# Nanobody changes at the surface of a COQ10 START domain protein

The target is a coenzyme Q-binding protein COQ10 START domain-containing protein, and the binder is a nanobody of 125 residues.

Target sequence: MLLFVRCVTMENAMPQISRTALVPYSAEQMYQLVNDVKSYPQFIPGCTGSRVLESGPTQMTAAVDVSKAGISKTFTTRNTLTSNQSILMHLVDGPFKKLMGGWKFTPLSADACRIEFHLDFEFTNKLIELAFGRIFKELASNMVQAFTTRAKEVYSVA

Starting nanobody: QVQLVETGGGLVQAGGSLRLSCAASGRGVNTAIMAWFRQAPGTEREFVALISRGGSTEYADSVKGRFVISRDNDKNMAYLQMNSLKSEDTAIYYCGALIFYYDDSRGQLDFTVYWGQGTQVTVSS

Here is the predicted structure of the unmutated complex.
Amino acid sequence: MLLFVRCVTMENAMPQISRTALVPYSAEQMYQLVNDVKSYPQFIPGCTGSRVLESGPTQMTAAVDVSKAGISKTFTTRNTLTSNQSILMHLVDGPFKKLMGGWKFTPLSADACRIEFHLDFEFTNKLIELAFGRIFKELASNMVQAFTTRAKEVYSVA
Amino acid sequence: QVQLVETGGGLVQAGGSLRLSCAASGRGVNTAIMAWFRQAPGTEREFVALISRGGSTEYADSVKGRFVISRDNDKNMAYLQMNSLKSEDTAIYYCGALIFYYDDSRGQLDFTVYWGQGTQVTVSS
Repeated sequence: MLLFVRCVTMENAMPQISRTALVPYSAEQMYQLVNDVKSYPQFIPGCTGSRVLESGPTQMTAAVDVSKAGISKTFTTRNTLTSNQSILMHLVDGPFKKLMGGWKFTPLSADACRIEFHLDFEFTNKLIELAFGRIFKELASNMVQAFTTRAKEVYSVA
Repeated sequence: QVQLVETGGGLVQAGGSLRLSCAASGRGVNTAIMAWFRQAPGTEREFVALISRGGSTEYADSVKGRFVISRDNDKNMAYLQMNSLKSEDTAIYYCGALIFYYDDSRGQLDFTVYWGQGTQVTVSS
């Protein structure tokens, strides 16, 4: 059996955060929602700002502000985009030694998909972890639910 | 600007003691979480001890019971009393400070970590 480090999904690593949901929205709908980074502050708890710094058909650089109790921190990722299939995130700048992860969108039908979120990270040091760790872990753990809830708002007009 | 200056390093025999001092100056240092880290050649900088603004402490397992961190908020000083020193305690010791600041562009608090230049501690057998 051949192991491909770059081709192994983040599910085969031991990521700190791993979340999955089945949703009654297409892979295209969920990809577009997740890739719309500038809208994140409207619905992601703990996200108070976002900016797209660079954008292209296969990549995007984005900065996200994470805040709780009046304390905030910014981190920046370079995202590798595979339209309607995946968004892979790599750290550019932030309070981490490493941050890597992303989203995978697997069609179940024309109007349903499985979404997966995986994240592996290590804070720069113990002081940073003390100040920021709980806030970031809560945000990251709730990402799938935030997007599932948002999809109901955007795609299910009553 | 924030500056941290470590003093008190030196050469000491195994089983001996040293006391390190960190003088902090600059905006926000009176609210800082103060810490000591150390780095031996060929290793990453590792956590040793921290003390919160309110006096709560945390220690790395390797130093627990031997090292005591303390602070003097009136003088903006942090101290590391190192007892029962071992050869594996040989390292450059860095004072670190986590300081909150107001980010005018976002209208919120942010934080940054400042480091001193380090002081050498050498424990001989």

The site on the target combines a largely hydrophobic helical patch (Lys126, Leu127, Ile128, Leu130, Ala131, Phe132) with strand residues Ile71 to Thr74 and Lys97, and loop residues Gly70 and Asn125. Numbering is sequential along each chain and follows no antibody scheme.

The structures and binding effects here are predictions from modelled interfaces, with nothing measured. Each candidate changes the parent sequence, the best nanobody so far, and is compared with it.

## Gly96Met, Arg106Tyr and Val113Leu

These CDR3 changes are predicted to impair binding severely. In the parent, Gly96 grazes target Leu127, Val113 packs against target Leu127 and Ile128, and Arg106 hydrogen-bonds to target Ser72 and Thr74. The candidate has no reliable pose, so its contacts are unknown, though crowding near the helix is plausible. The parent stays.

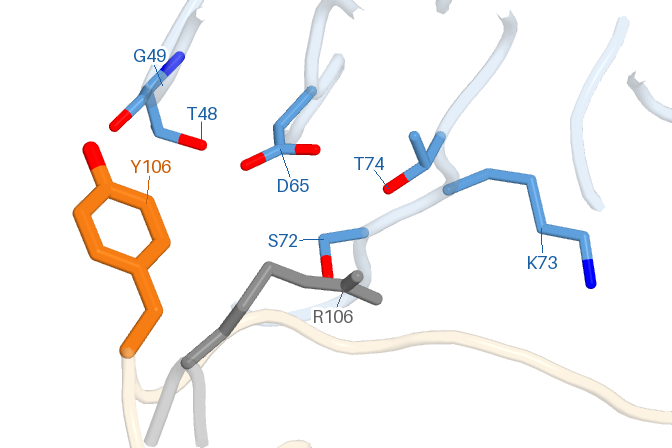
Arg106Tyr on the earlier pose near target Ser72 and Thr74, with the old side chain gray, the new one orange and target residues blue. These views use one predicted model apiece and draw its polar contacts as dashes; the text follows the consensus of the predictions, so the two can differ.

## Ala35Phe, Asp110Val and Phe111Trp

The predicted effect is strongly negative. Ala35 in CDR1 rests against target Leu127. In CDR3, Asp110 forms a salt bridge with target Lys73, while Phe111 lies against target Lys73, Ile128, Ala131 and Phe132. Valine cannot make that salt bridge and the other changes add bulk, but no dependable complex emerges to separate these costs. All are dropped.

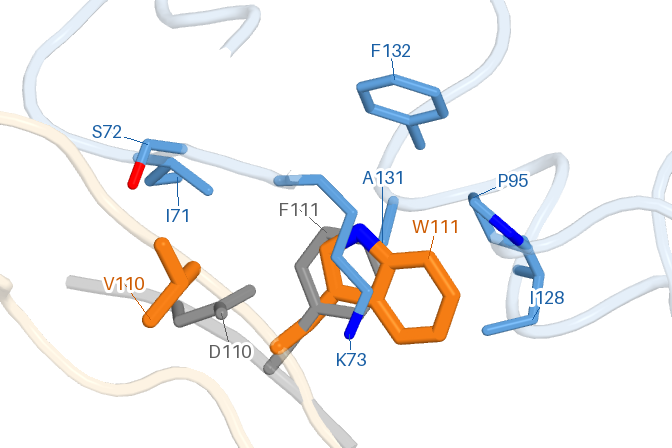
Phe111Trp and Asp110Val on the earlier pose, with target Lys73, Ile128 and Phe132.

## Ala35Val, Gln108Ser and Val113Ser

Predicted binding is greatly reduced. The parent's Gln108, in CDR3, hydrogen-bonds to target Ser72, which a shorter serine may not reach. Serine at 113 also puts a hydroxyl where valine meets the hydrophobic target Leu127 and Ile128. The candidate's placement is too uncertain to test either idea, and the parent is kept.

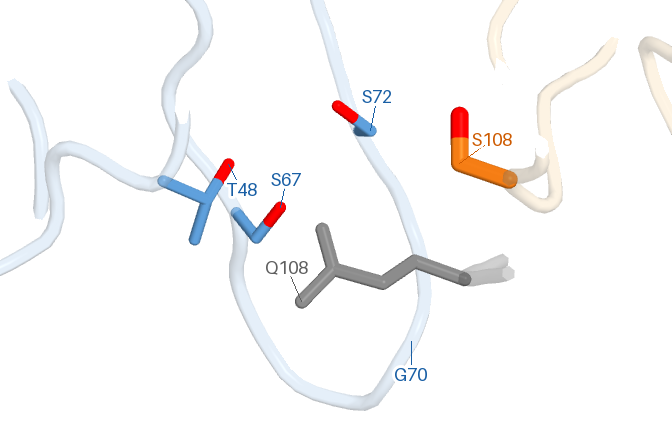
Gln108Ser near target Ser67, Gly70 and Ser72.

## Ala97Arg, Leu98Phe and Phe111Trp

Together, these are predicted to impair binding sharply. In the parent's CDR3, Ala97 brushes target Leu127, and Leu98 packs against target Leu127 and Ala131. All three replacements are larger and may overfill the space beside the helix, although no trustworthy pose shows this. None is retained.

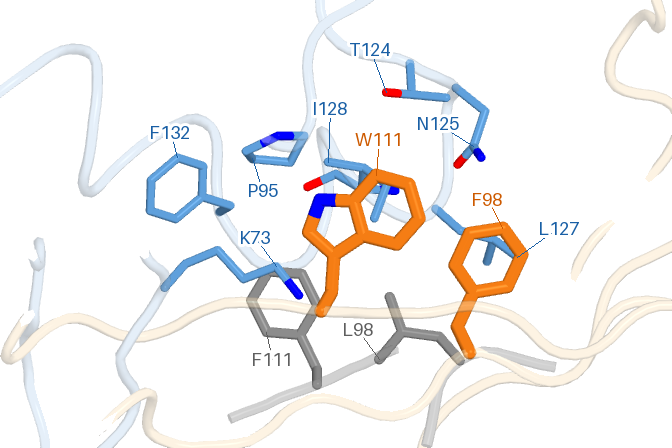
Phe111Trp and Leu98Phe on the earlier pose, with target Leu127, Ile128 and Phe132.

## Gly96Tyr, Phe100Ile and Asp110Thr

This candidate has a large negative predicted effect. It removes the CDR3 ring that leans on target Ile71 and the charge that pairs with target Lys73, and adds a ring at 96. Any of these could explain why the model finds no convincing complex. The parent stands.

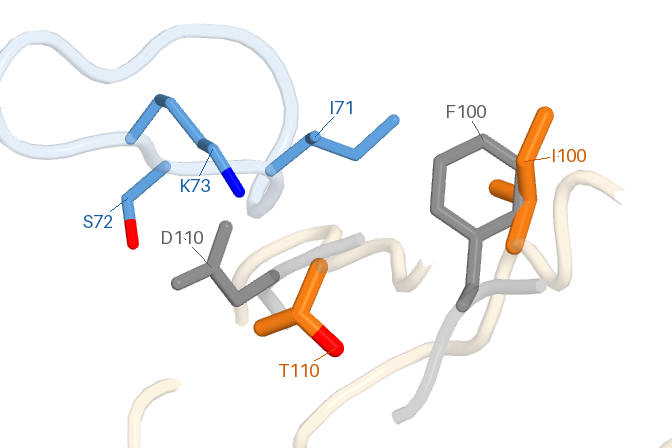
Phe100Ile and Asp110Thr on the earlier pose, beside target Ile71 and Lys73.

## Phe100Tyr, Leu109Gln and Val113Arg

Predicted binding is much reduced. Leu109 in CDR3 pairs its backbone with target Gly70 and Ser72 and lays its side chain on target Ile71. Glutamine could keep the backbone bonds, but arginine at 113 brings a charge to the hydrophobic helix patch. With no credible pose, the cause stays open, and the set is discarded.

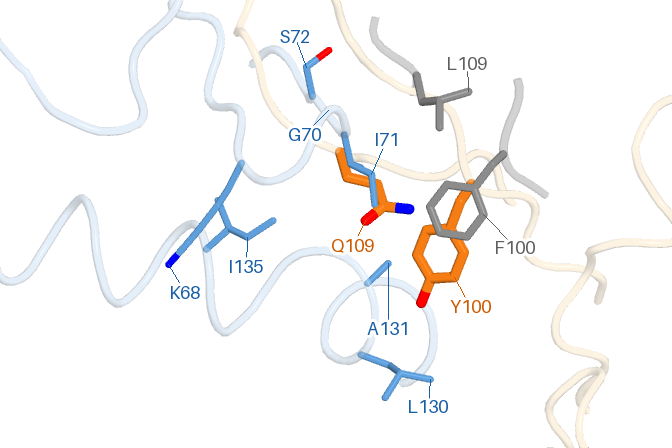
Leu109Gln and Phe100Tyr on the earlier pose, near target Gly70, Ile71 and Ala131.

## Ile33Thr

This CDR1 change is predicted to improve binding greatly. Isoleucine packs against target Leu127 and Leu130, whereas the smaller threonine keeps only Leu130. Meanwhile, Leu50 in CDR2 gains contact with target Lys126. Less bulk may let the helix settle better against the nanobody, though the contacts alone do not explain so large a gain. Thr33 enters the parent sequence.

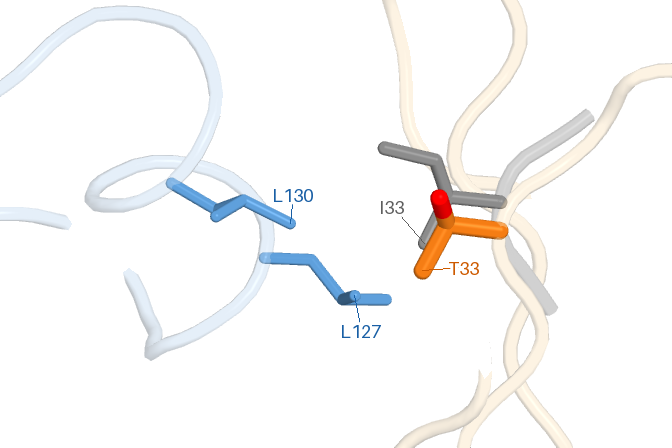
Ile33Thr beside target Leu127 and Leu130.

## Ala97Val, Gln108Leu and Phe111Ala

The predicted effect is heavily negative. In this parent, Gln108 hydrogen-bonds to target Ser67, and Phe111 bridges strand and helix, touching target Ile71, Lys73, Ile128, Ala131 and Phe132. Alanine would probably leave a cavity there, but the candidate cannot be placed reliably and its changes cannot be separated. The parent is unchanged.

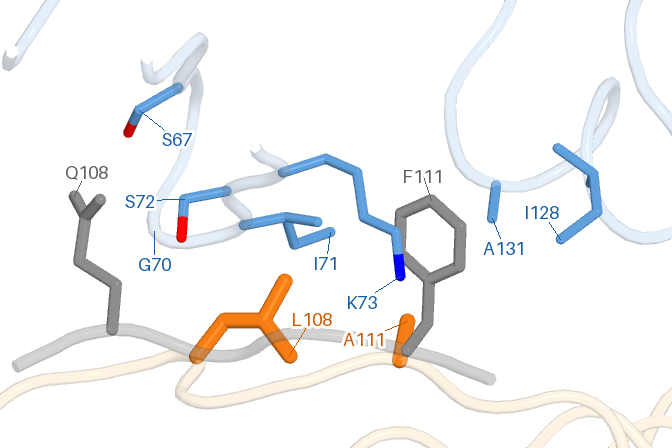
Phe111Ala and Gln108Leu on the earlier pose, with target Ser67, Ile71 and Ile128.

## Ser52Arg, Phe100Tyr and Gln108Val

Predicted binding is improved. Arg52 in CDR2 just reaches target Leu130, where serine had no stable contact. Tyr100 keeps the phenylalanine's packing against target Ile71 and Ala131. Val108 gives up the hydrogen bond to target Ser67 and contact with target Gly70, but still rests on target Ser72.

Valine's preference for extended backbones may suit this stretch beside the target strand, though no change can be credited alone. All three carry forward. Phe100Tyr also appeared in a rejected set, a reminder that a group's outcome need not apply to each member.

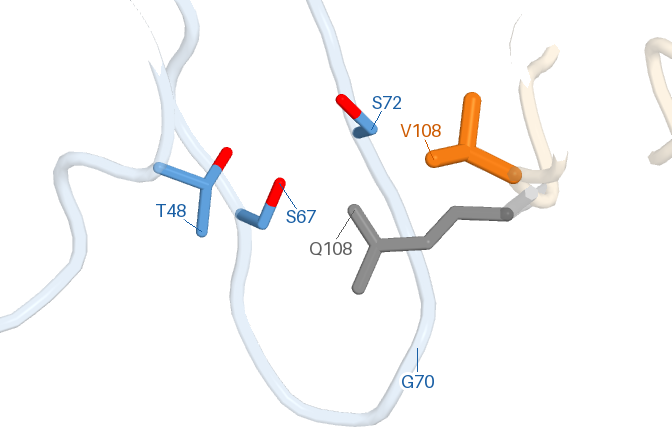
Gln108Val near target Ser67, Gly70 and Ser72.

## Ala35Gly, Tyr101Trp and Leu109Tyr

This combination is predicted to improve binding. Gly35 loses alanine's contact with target Leu127, while Leu50 gains one, and framework Phe37 trades target Asn125 for Lys126. Tyr109 preserves the backbone pairing with target Gly70 and Ser72 and the packing on target Ile71. Position 101 in CDR3 has no lasting target contact before or after.

Removing the methyl group at 35 may let the helix reseat, but that effect is not isolated. All three join the parent sequence.

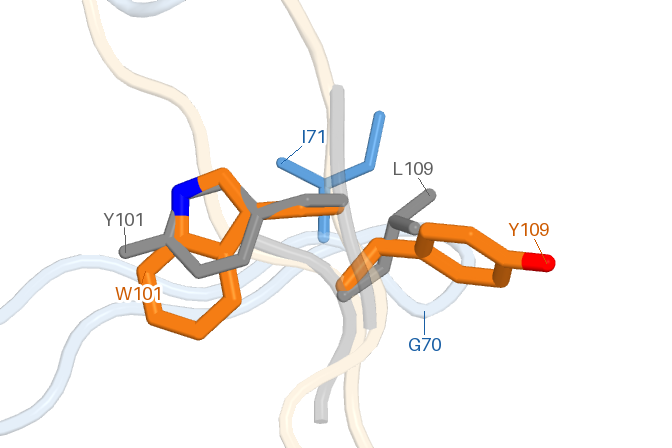
Leu109Tyr and Tyr101Trp with target Gly70 and Ile71.

## Leu98Thr

The predicted effect is negative. Threonine only skims target Leu127 and Ala131, against which leucine packs, and Tyr100 loses target Ala131 too. Leu50 and Arg52 now pack against target Leu130, evidently without compensating. The shorter, polar side chain probably underfills this hydrophobic spot, so Leu98 stays.

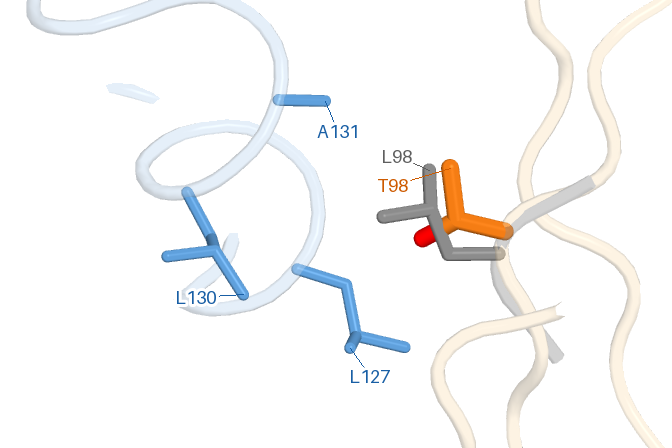
Leu98Thr beside target Leu127, Leu130 and Ala131.

## Val113Trp

On its own, this change is predicted to impair binding severely. Valine fits against target Leu127 and Ile128, while the tryptophan candidate has no dependable pose. Both side chains are hydrophobic, so size or shape is the likely problem. Val113 is kept.

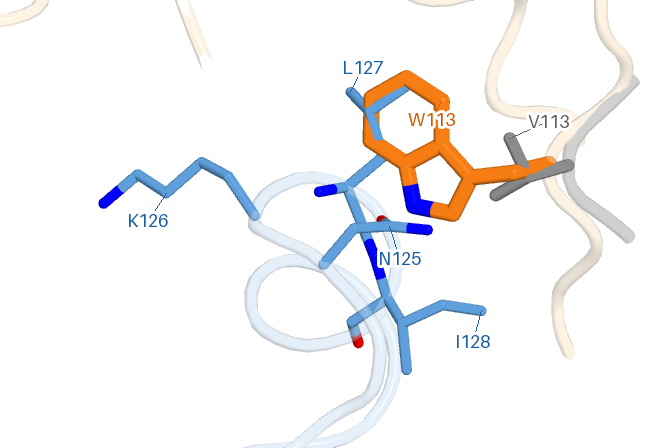
Val113Trp on the earlier pose, near target Leu127 and Ile128.

## Arg52Lys, Tyr109Ser and Phe111His

Predicted binding is sharply reduced. Lysine keeps the charge at 52, but serine removes the ring lying on target Ile71, and histidine brings polarity to the spot lined by target Ile128, Ala131 and Phe132. Lost hydrophobic packing is a reasonable guess, since the modelled complex is too uncertain to read. The parent remains.

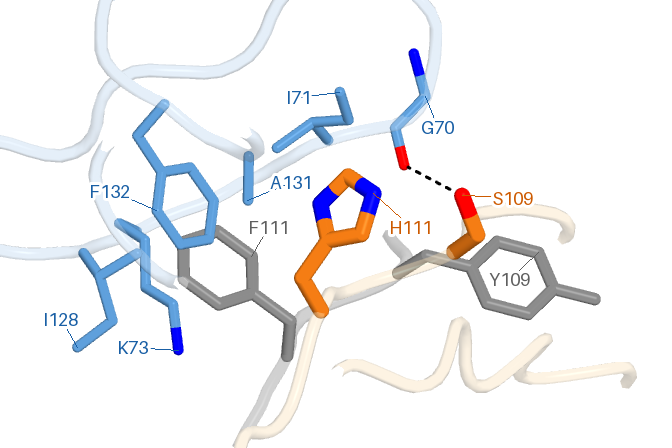
Phe111His and Tyr109Ser with target Ile71, Ile128 and Phe132.

## Leu98Val, Asp110Gln and Val113Trp

The predicted effect is strongly negative, with no reliable pose. Valine shortens the side chain facing target Leu127 and Ala131, and glutamine removes the charge paired with target Lys73. Because Val113Trp alone gives a similar outcome, little can be learned about its companions. None is adopted.

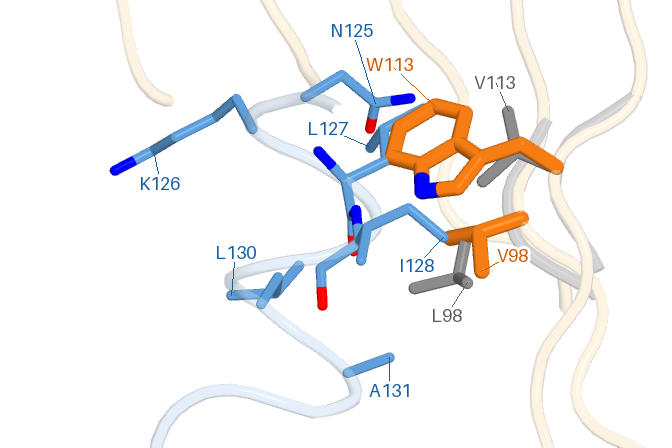
Val113Trp and Leu98Val on the earlier pose, near target Leu127, Ile128 and Ala131.

## Arg52Tyr, Tyr100Trp and Arg106Leu

These changes are predicted to impair binding greatly. The parent's arginines make only glancing contacts, Arg52 with target Leu130 and Arg106 with target Ser72 and Thr74. Tyr100 packs against target Ile71 and Ala131, where tryptophan may be too large. The candidate yields no convincing pose to check, and the parent is retained.

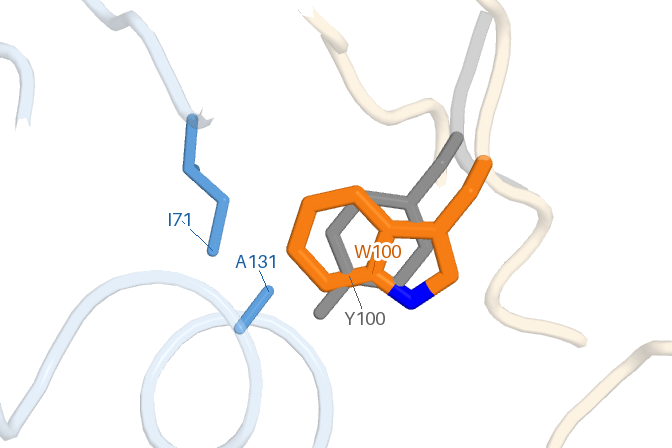
Tyr100Trp with target Ile71 and Ala131.

## Val108Ala, Tyr109Arg and Phe111Trp

Predicted binding is reduced. Ala108 only brushes target Gly70 and Ser72, losing valine's packing on Ser72. Arg109 preserves the backbone pairing and contact with target Ile71. Trp111 reaches target Pro95 but loses Ile71, and Tyr100 loses target Ala131. The larger ring may shift the loop, or alanine may be too small. The parent is kept.

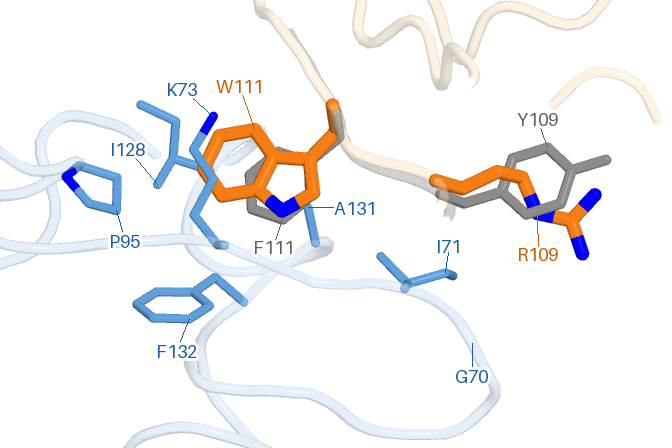
Phe111Trp and Tyr109Arg with target Ile71, Pro95 and Phe132.

## The resulting nanobody

The best design carries Ile33Thr, Ala35Gly, Ser52Arg, Phe100Tyr, Tyr101Trp, Gln108Val and Leu109Tyr. Its interface is confidently modelled, and predicted binding is greatly improved over the start.

Final sequence: QVQLVETGGGLVQAGGSLRLSCAASGRGVNTATMGWFRQAPGTEREFVALIRRGGSTEYADSVKGRFVISRDNDKNMAYLQMNSLKSEDTAIYYCGALIYWYDDSRGVYDFTVYWGQGTQVTVSS

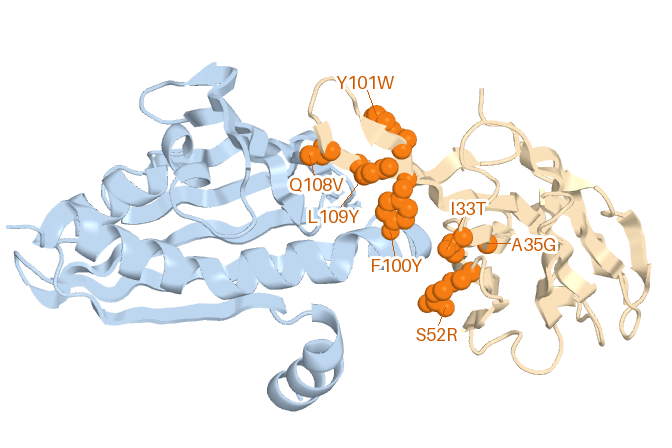
The final complex, with the target pale blue, the nanobody pale orange and changed side chains as orange spheres.

## What this target wants from a binder

At the helix, the predictions favor closely fitted hydrophobic side chains: nanobody Leu98 and Val113 against target Leu127 and its neighbours, and Phe111 spanning helix and strand. They also favor threonine over isoleucine at 33 and, less certainly, glycine at 35.

Along the target strand, the favored design pairs the backbone of Tyr109 with target Gly70 and Ser72, sets Tyr100 and Tyr109 against target Ile71, and rests Val108 on target Ser72. Acidic nanobody residues meet the target's lysines: Asp110 with Lys73, framework Glu44 with Lys97, and CDR2 Glu58 with Lys126. Nanobody Phe37, Phe47 and Leu50 also pack against target Lys126. Neither glutamate is varied, so their importance is untested.

The clearest things to avoid are tryptophan at 113 and threonine at 98, each predicted to impair binding alone. The predictions also disfavor enlarging 35, 96 or 97, neutralizing Asp110 and replacing Phe111, though that evidence comes entirely from combined changes.